Engineer: The target is a DUF6854 domain-containing protein from Alphaproteobacteria.

Target sequence: MGENNMFNYVALTAATCPFSNRQAALETMHAFAQDCREHGAGRVLFGNVISGRYPDHLLFIQQFERLENFQNVVEMIPSNKNYGKMANELGVAVTGRNIMQVKDVPFDPVLEPKPEYLALTFAHLKNQDEQTFLGHMRDSATVFKSNGAQTLRMARIFSGDPVGAYVLGVTYPNMEAIDKTYLGLAGHAPFQTMAQGIDVQMRSITKIAGLLA

Starting nanobody, numbered sequentially: QVQLVESGGGLVQAGDSLRLACAASGITFSDYVIGWFRQAPGKEREYIARISSNGVNTYYADSVKGRYTISRDNAKNTAYLQMNSLKPEDTANYYCAALHALANSFRERYYDYWGQGTQVTVSS

Modelled complex:
Amino acid sequence: MGENNMFNYVALTAATCPFSNRQAALETMHAFAQDCREHGAGRVLFGNVISGRYPDHLLFIQQFERLENFQNVVEMIPSNKNYGKMANELGVAVTGRNIMQVKDVPFDPVLEPKPEYLALTFAHLKNQDEQTFLGHMRDSATVFKSNGAQTLRMARIFSGDPVGAYVLGVTYPNMEAIDKTYLGLAGHAPFQTMAQGIDVQMRSITKIAGLLA
Amino acid sequence: QVQLVESGGGLVQAGDSLRLACAASGITFSDYVIGWFRQAPGKEREYIARISSNGVNTYYADSVKGRYTISRDNAKNTAYLQMNSLKPEDTANYYCAALHALANSFRERYYDYWGQGTQVTVSS
Repeated sequence: MGENNMFNYVALTAATCPFSNRQAALETMHAFAQDCREHGAGRVLFGNVISGRYPDHLLFIQQFERLENFQNVVEMIPSNKNYGKMANELGVAVTGRNIMQVKDVPFDPVLEPKPEYLALTFAHLKNQDEQTFLGHMRDSATVFKSNGAQTLRMARIFSGDPVGAYVLGVTYPNMEAIDKTYLGLAGHAPFQTMAQGIDVQMRSITKIAGLLA
Repeated sequence: QVQLVESGGGLVQAGDSLRLACAASGITFSDYVIGWFRQAPGKEREYIARISSNGVNTYYADSVKGRYTISRDNAKNTAYLQMNSLKPEDTANYYCAALHALANSFRERYYDYWGQGTQVTVSS
């Protein structure tokens, strides 16, 4: 059952939007997320970036079992009323999109309270192979969960920029949970060993506006 | 108190069809992936089908692909497994299970809720 038992792909889209249109764009993104799910997307998360490389951007993150599911969404877009509203009326403009392959780091989700923040970390490996890196991440996932992380997913950029970077996405109920998690990781030897073997490119925090699954 | 209740099992002859139902209560059904599993005597439990929370994505094991069809009706909080062209080797206890759509894996260990099972016996 191996790889067939995972969402295998994530599309991470970043876009700009005039600040005056942000609330309307996020409301329209909710409707567009429903349209994406009707055309084969799995989980959809969206919100506005608070920190990192894309401050004040909107993020739209879609999970897929197969690239064919993403193809169906792409083919829907030219006739989609909600996408058209965002692009043509609200000034939403895509600045980047990464298609990423999911990596196996098990994590039992915490359903309550609703997630409010997403932390993204982009990194390249420098002094360790993928098997060793993922092993340390699996050991570290328990520290994330015990300190308040609600969902966790590791992926590697398959198509986009930079190709081959690893992306860790972790959701939290509040900023305190982020703080507690990183304090716990500081004392966790497998995480500290892994961290010495990676080059962190960027970390961001996004305020979640919607999460559909 | 979450409940999943399977129904529709029974004794049939090879070549027959059966339709299993999985009725859910105590959850927001539209937030859950539904999976079907089966276990024959003396064998490990087999993951045979799943359907996404909105019904758009499905999976079938090779052993049943082309013969079984999974579906769901979220208004009725019910999932279905249509089993056609049944064979004696399909004899098993059939379980439905529910997995929250926020899970990052469809592996059996992540399914939160399980039914008690319904027996399907296919005679030659």

Analyst: Every structure and binding effect here is a prediction, with no binder made or tested.

Engineer: What happens with serine 105 to asparagine in the binder's CDR3?

Analyst: It is expected to help. Serine only grazes target Asn5, whereas asparagine packs against target Met6, perhaps through its longer reach. Binder Tyr59 and Asn104 also gain packing on target Asn4 and Arg153, respectively. This becomes the best design so far.

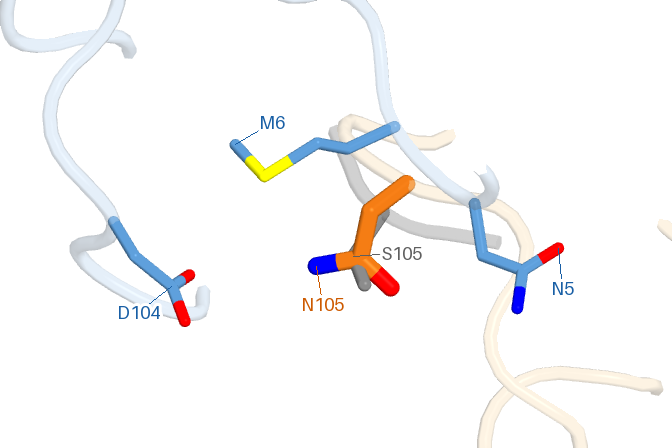
Serine 105 to asparagine near target Asn5, Met6 and Asp104, with the old side chain gray, the new orange and target residues blue. In every panel, a dashed line is a polar contact in that particular model; the description keeps to bonds found in a majority of the models.

Engineer: Building on that, what about serine 53 to tryptophan in CDR2?

Analyst: It is predicted to bind far worse. Serine hydrogen-bonds to target Arg37 and the Ala213 backbone, but with tryptophan no reliable pose emerges. The large ring probably cannot fit there.

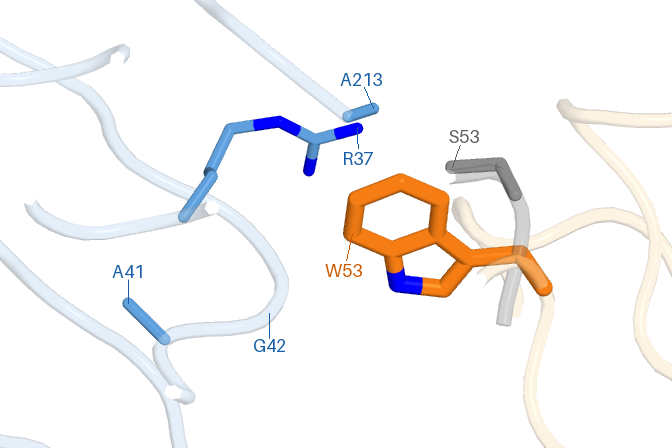
Serine 53 to tryptophan near target Arg37 and Ala213.

Engineer: And arginine 50 to leucine with asparagine 57 to isoleucine, both in CDR2?

Analyst: The modelled interface deteriorates sharply, and the binder cannot be placed confidently. Arg50 has a salt bridge to target Glu65, while Asn57 hydrogen-bonds to target Asn69 and the Gly40 backbone. Hydrocarbon side chains can supply none of these, though either replacement could be responsible.

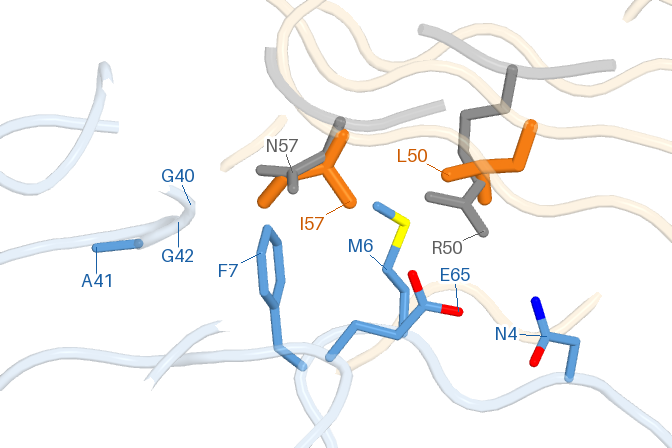
Arginine 50 to leucine and asparagine 57 to isoleucine near target Gly40 and Glu65.

Engineer: How about tyrosine 32 to leucine in CDR1 with leucine 102 to phenylalanine in CDR3?

Analyst: That variant is far inferior by the score. Position 32 loses a faint touch on target Leu111. Phe102 keeps leucine's packing on target Arg43, Leu111, Leu211 and Ala213 and adds Pro109, so the contacts don't explain the drop.

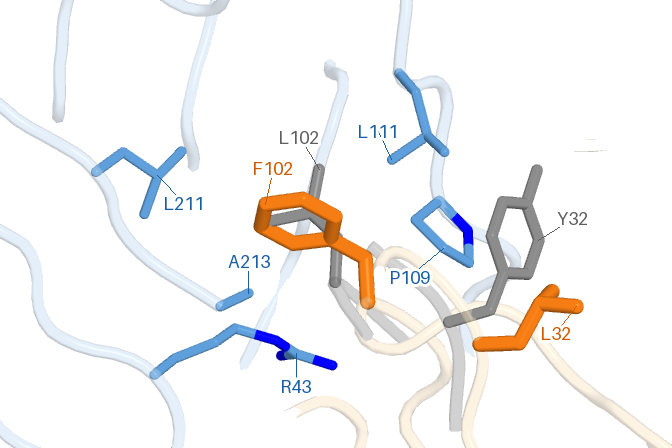
Tyrosine 32 to leucine and leucine 102 to phenylalanine, with target Arg43, Leu111 and Leu211.

Engineer: What about leucine 102 to lysine alone?

Analyst: It is expected to hurt badly. Lysine keeps the packing on target Leu111 and Ala213 but loses it on Arg43 and Leu211, despite a new backbone hydrogen bond to Arg43. A positive charge beside that arginine is probably unfavorable.

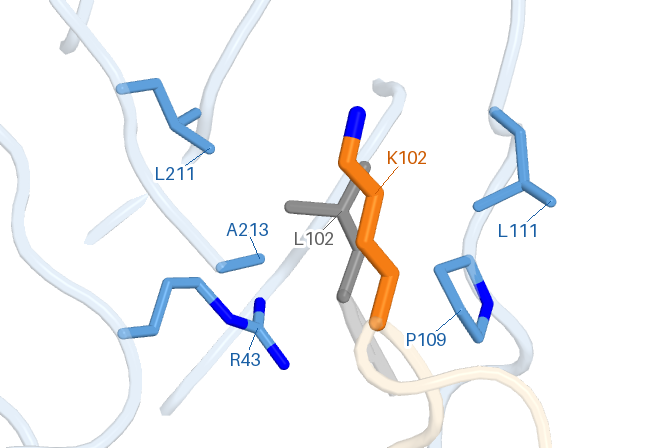
Leucine 102 to lysine near target Arg43, Leu111 and Leu211.

Engineer: And tyrosine 111 to phenylalanine with aspartate 112 to alanine, late in CDR3?

Analyst: The pair is predicted to bind better. Neither position touches the target steadily before or after. Removing a hydroxyl and a charge may change how the loop settles, but that is conjecture. Both replacements join Asn105 in the best design so far.

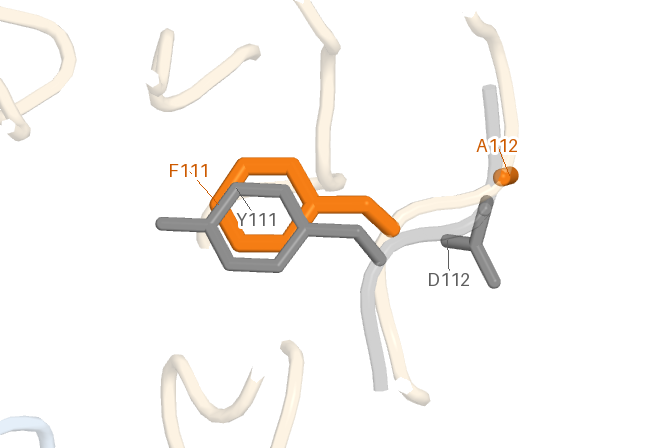
Tyrosine 111 to phenylalanine and aspartate 112 to alanine, with no target residue close enough to draw.

Engineer: From there, what does phenylalanine 106 to tyrosine do in CDR3?

Analyst: The modelled interface deteriorates. Phenylalanine packs on target Asn5 and Phe7 and makes a backbone-to-backbone hydrogen bond with Asn5. Tyrosine rests against target Glu65 instead, suggesting that its hydroxyl displaces the ring.

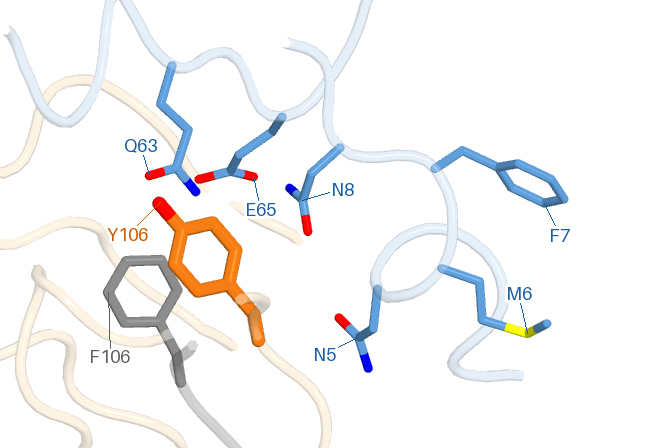
Phenylalanine 106 to tyrosine near target Asn5, Phe7 and Glu65.

Engineer: What about arginine 50 to histidine with asparagine 105 to threonine?

Analyst: Together they are expected to hurt greatly. His50 has a hydrogen bond to target Glu65 in place of the salt bridge, and Thr105 only brushes target Met6, where asparagine packs. The whole pose shifts, and the blame cannot be divided.

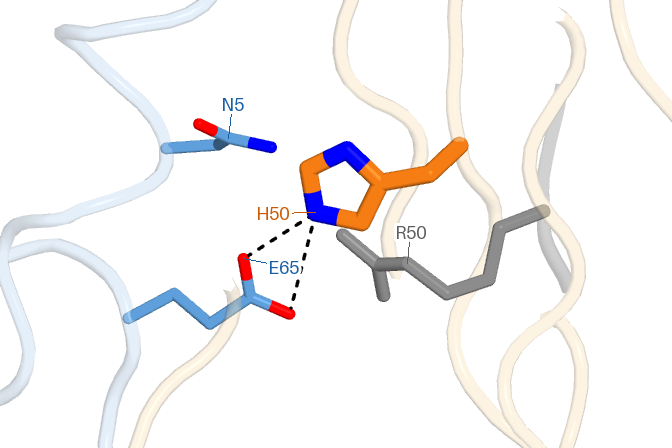
Arginine 50 to histidine near target Asn5 and Glu65.

Engineer: And phenylalanine 106 to asparagine with arginine 107 to histidine, in CDR3?

Analyst: By the score, this is much inferior. Asn106 trades the ring's contacts for target Met6 and Glu65. His107 loses arginine's salt bridges to target Glu3 and Asp104, plausibly because it is shorter and mostly uncharged. Either loss could matter.

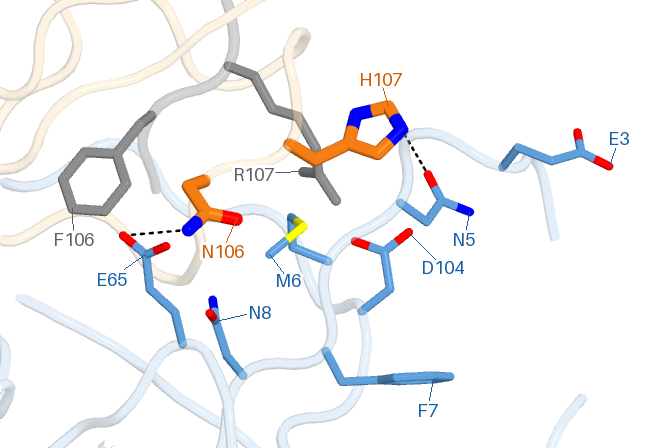
Phenylalanine 106 to asparagine and arginine 107 to histidine near target Glu3, Phe7 and Asp104.

Engineer: How does valine 56 to serine in CDR2 fare with arginine 107 to serine?

Analyst: Predicted binding is far worse. Position 56 exchanges packing on target Glu38 for a hydrogen bond to the Arg37 backbone in the same helix. Ser107 loses both salt bridges, which again hints that the charge matters, without isolating it.

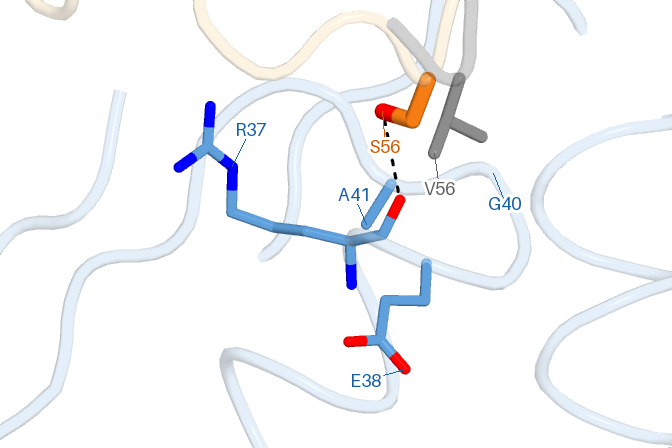
Valine 56 to serine near target Arg37 and Glu38.

Engineer: What about leucine 102 to threonine with tyrosine 110 to phenylalanine, in CDR3?

Analyst: The variant is inferior by the score. Phe110 packs on target Pro106 and Asp108, which tyrosine only skims. Thr102, however, makes just glancing contact with leucine's partners. It may be too short, though the two effects aren't separated.

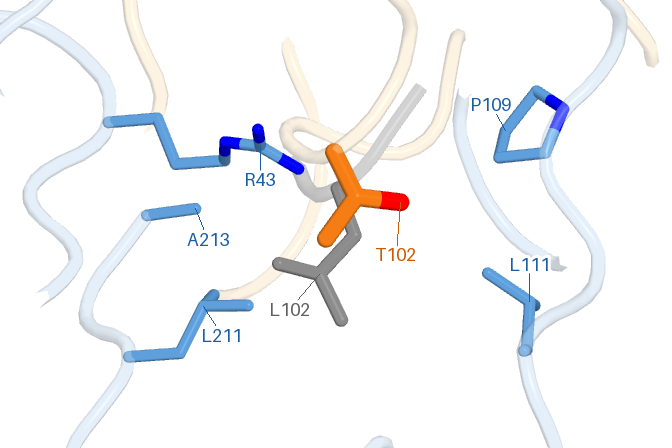
Leucine 102 to threonine near target Arg43, Leu111 and Leu211.

Engineer: And tyrosine 110 to asparagine alone?

Analyst: Predicted binding stays about the same, so tyrosine remains. Its light contact with target Pro106, Phe107 and Asp108 shrinks to Asp108 alone, suggesting that the ring contributes little.

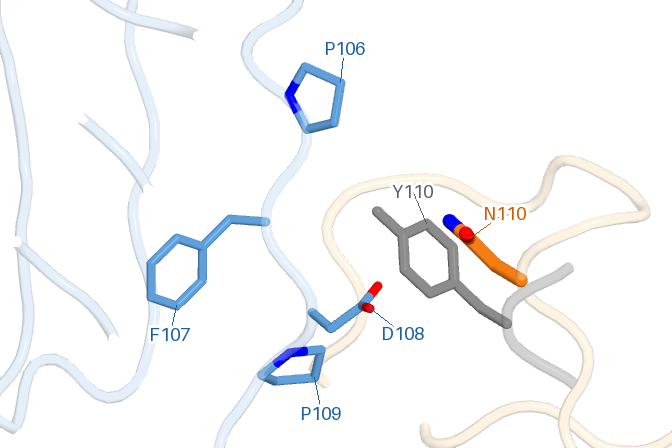
Tyrosine 110 to asparagine near target Pro106, Phe107 and Asp108.

Engineer: What comes of asparagine 57 to serine with alanine 103 to glycine, in CDR2 and CDR3?

Analyst: The modelled interface deteriorates severely. Ser57 loses the hydrogen bond and packing at target Gly40, and Gly103 loses alanine's backbone hydrogen bonds to target Arg43 and Arg153. Shorter reach and a floppier loop are both possible causes.

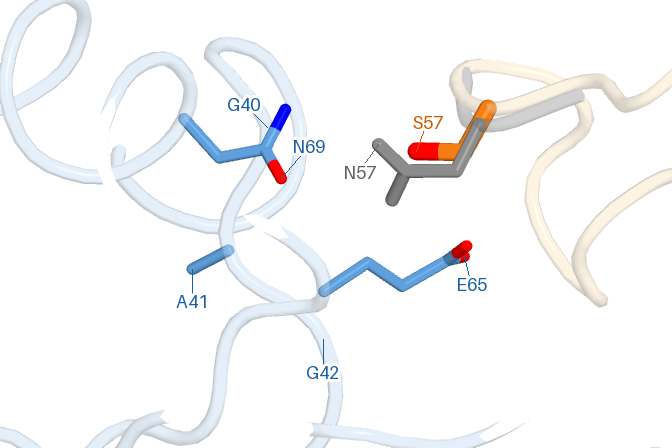
Asparagine 57 to serine near target Gly40 and Glu65.

Engineer: How about arginine 50 to histidine with asparagine 104 to valine in CDR3?

Analyst: They are expected to hurt considerably. The salt bridge to target Glu65 again becomes a hydrogen bond. Asn104 hydrogen-bonds to Arg153 and the Leu152 backbone on a target strand, whereas nonpolar valine only packs on Thr151 and Arg153. Both sites thus lose polar interactions.

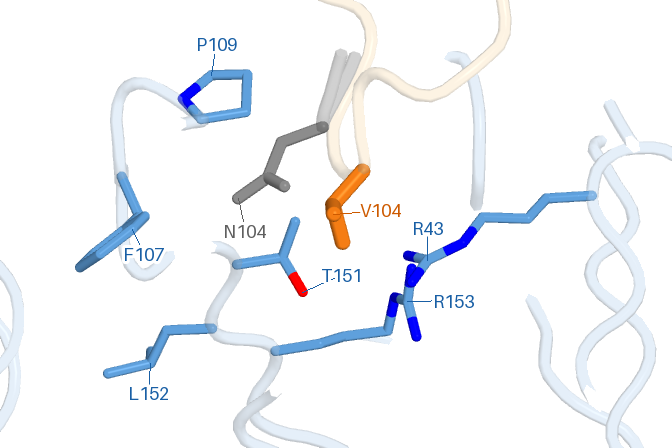
Asparagine 104 to valine near target Thr151, Leu152 and Arg153.

Engineer: What about leucine 102 to glutamine?

Analyst: It is about level by the score, and leucine stays. Glutamine still packs on target Leu111 and Leu211, and its backbone bonds to Arg153 rather than Arg43. A neutral polar side chain of similar size seems acceptable.

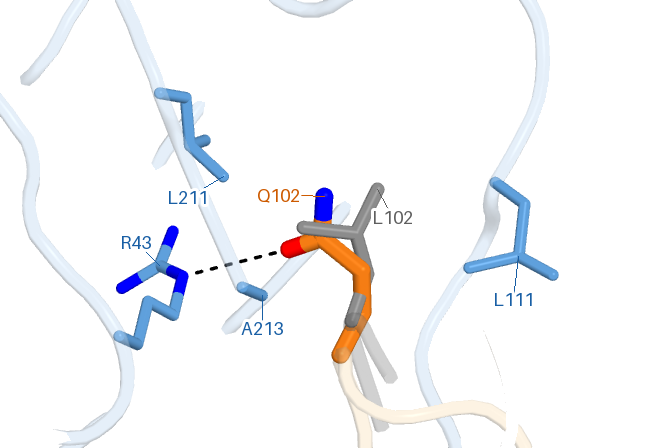
Leucine 102 to glutamine near target Arg43, Leu111 and Leu211.

Engineer: And alanine 103 to valine?

Analyst: It is predicted to bind worse. Valine packs on target Pro109 but loses the backbone bonds to Arg43 and Arg153, and binder Asn104 loses its bonds to target Leu152 and Arg153. The branched side chain probably pushes the loop out of position.

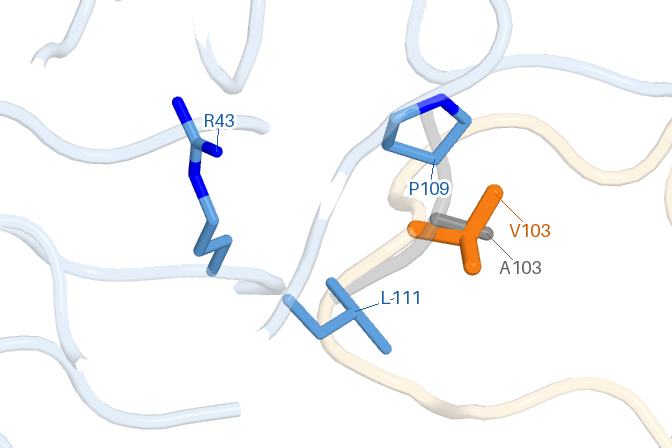
Alanine 103 to valine near target Arg43 and Pro109.

Engineer: What does leucine 102 to isoleucine do?

Analyst: The modelled interface is about as good, so leucine is kept. Isoleucine retains target Leu211 and trades Arg43 and Leu111 for Pro109 and Thr151, apparently an even exchange.

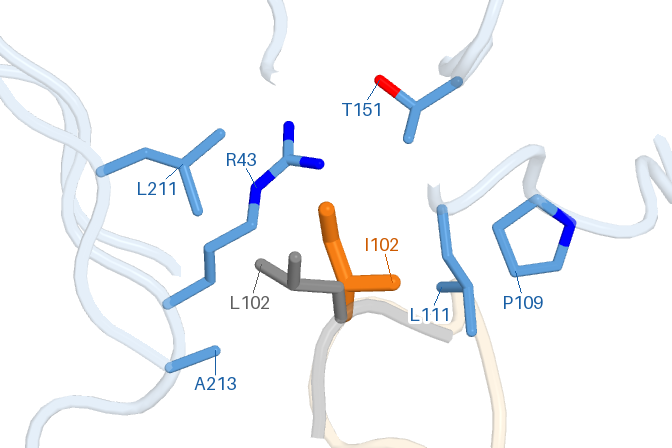
Leucine 102 to isoleucine near target Pro109, Thr151 and Leu211.

Engineer: And serine 53 to arginine with asparagine 104 to alanine?

Analyst: The pair is far inferior by the score, with no dependable pose. Arginine brings bulk and like charge toward target Arg37, and alanine cannot make asparagine's side-chain bonds to target Leu152 and Arg153. Either might be enough.

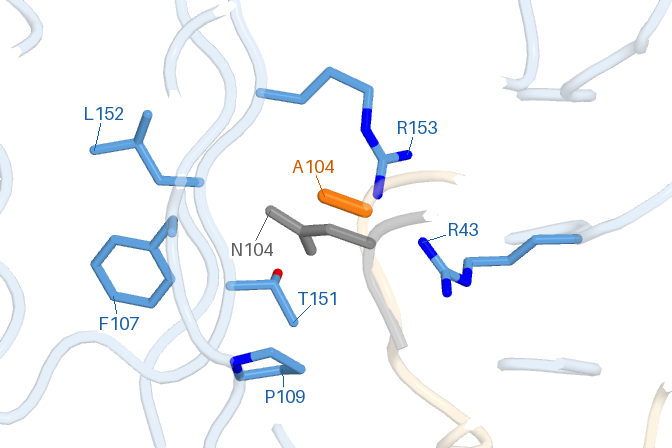
Asparagine 104 to alanine near target Leu152 and Arg153.

Engineer: Which design is best overall?

Analyst: The one with serine 105 to asparagine, tyrosine 111 to phenylalanine and aspartate 112 to alanine. It is predicted to bind far better than the start, with a confidently modelled interface.

Final sequence: QVQLVESGGGLVQAGDSLRLACAASGITFSDYVIGWFRQAPGKEREYIARISSNGVNTYYADSVKGRYTISRDNAKNTAYLQMNSLKPEDTANYYCAALHALANNFRERYFAYWGQGTQVTVSS

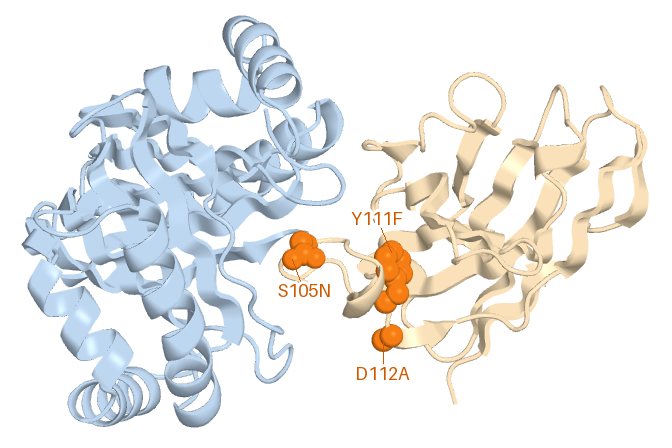
The final complex, target pale blue and binder pale orange, with side chains that differ from the start as orange spheres.

Engineer: What does this target want from a binder?

Analyst: The predictions favor a CDR3 whose backbone bonds to target Arg43 and Arg153. They favor a medium-sized, uncharged residue at binder position 102 against target Leu211, alanine at 103, asparagine at 105 against target Met6, and phenylalanine at 106 against target Asn5 and Phe7. In CDR2, they favor a small serine at 53 beside target Arg37.

On evidence from paired replacements only, they also favor binder Arg50 and Arg107 facing the target's acidic residues, Asn57 and Asn104 bonding to its backbone, and binder Phe111 with Ala112 away from the interface. Position 110 looks tolerant. They disfavor bulk at 53 or 103, lysine at 102, tyrosine at 106, and giving up the salt bridges.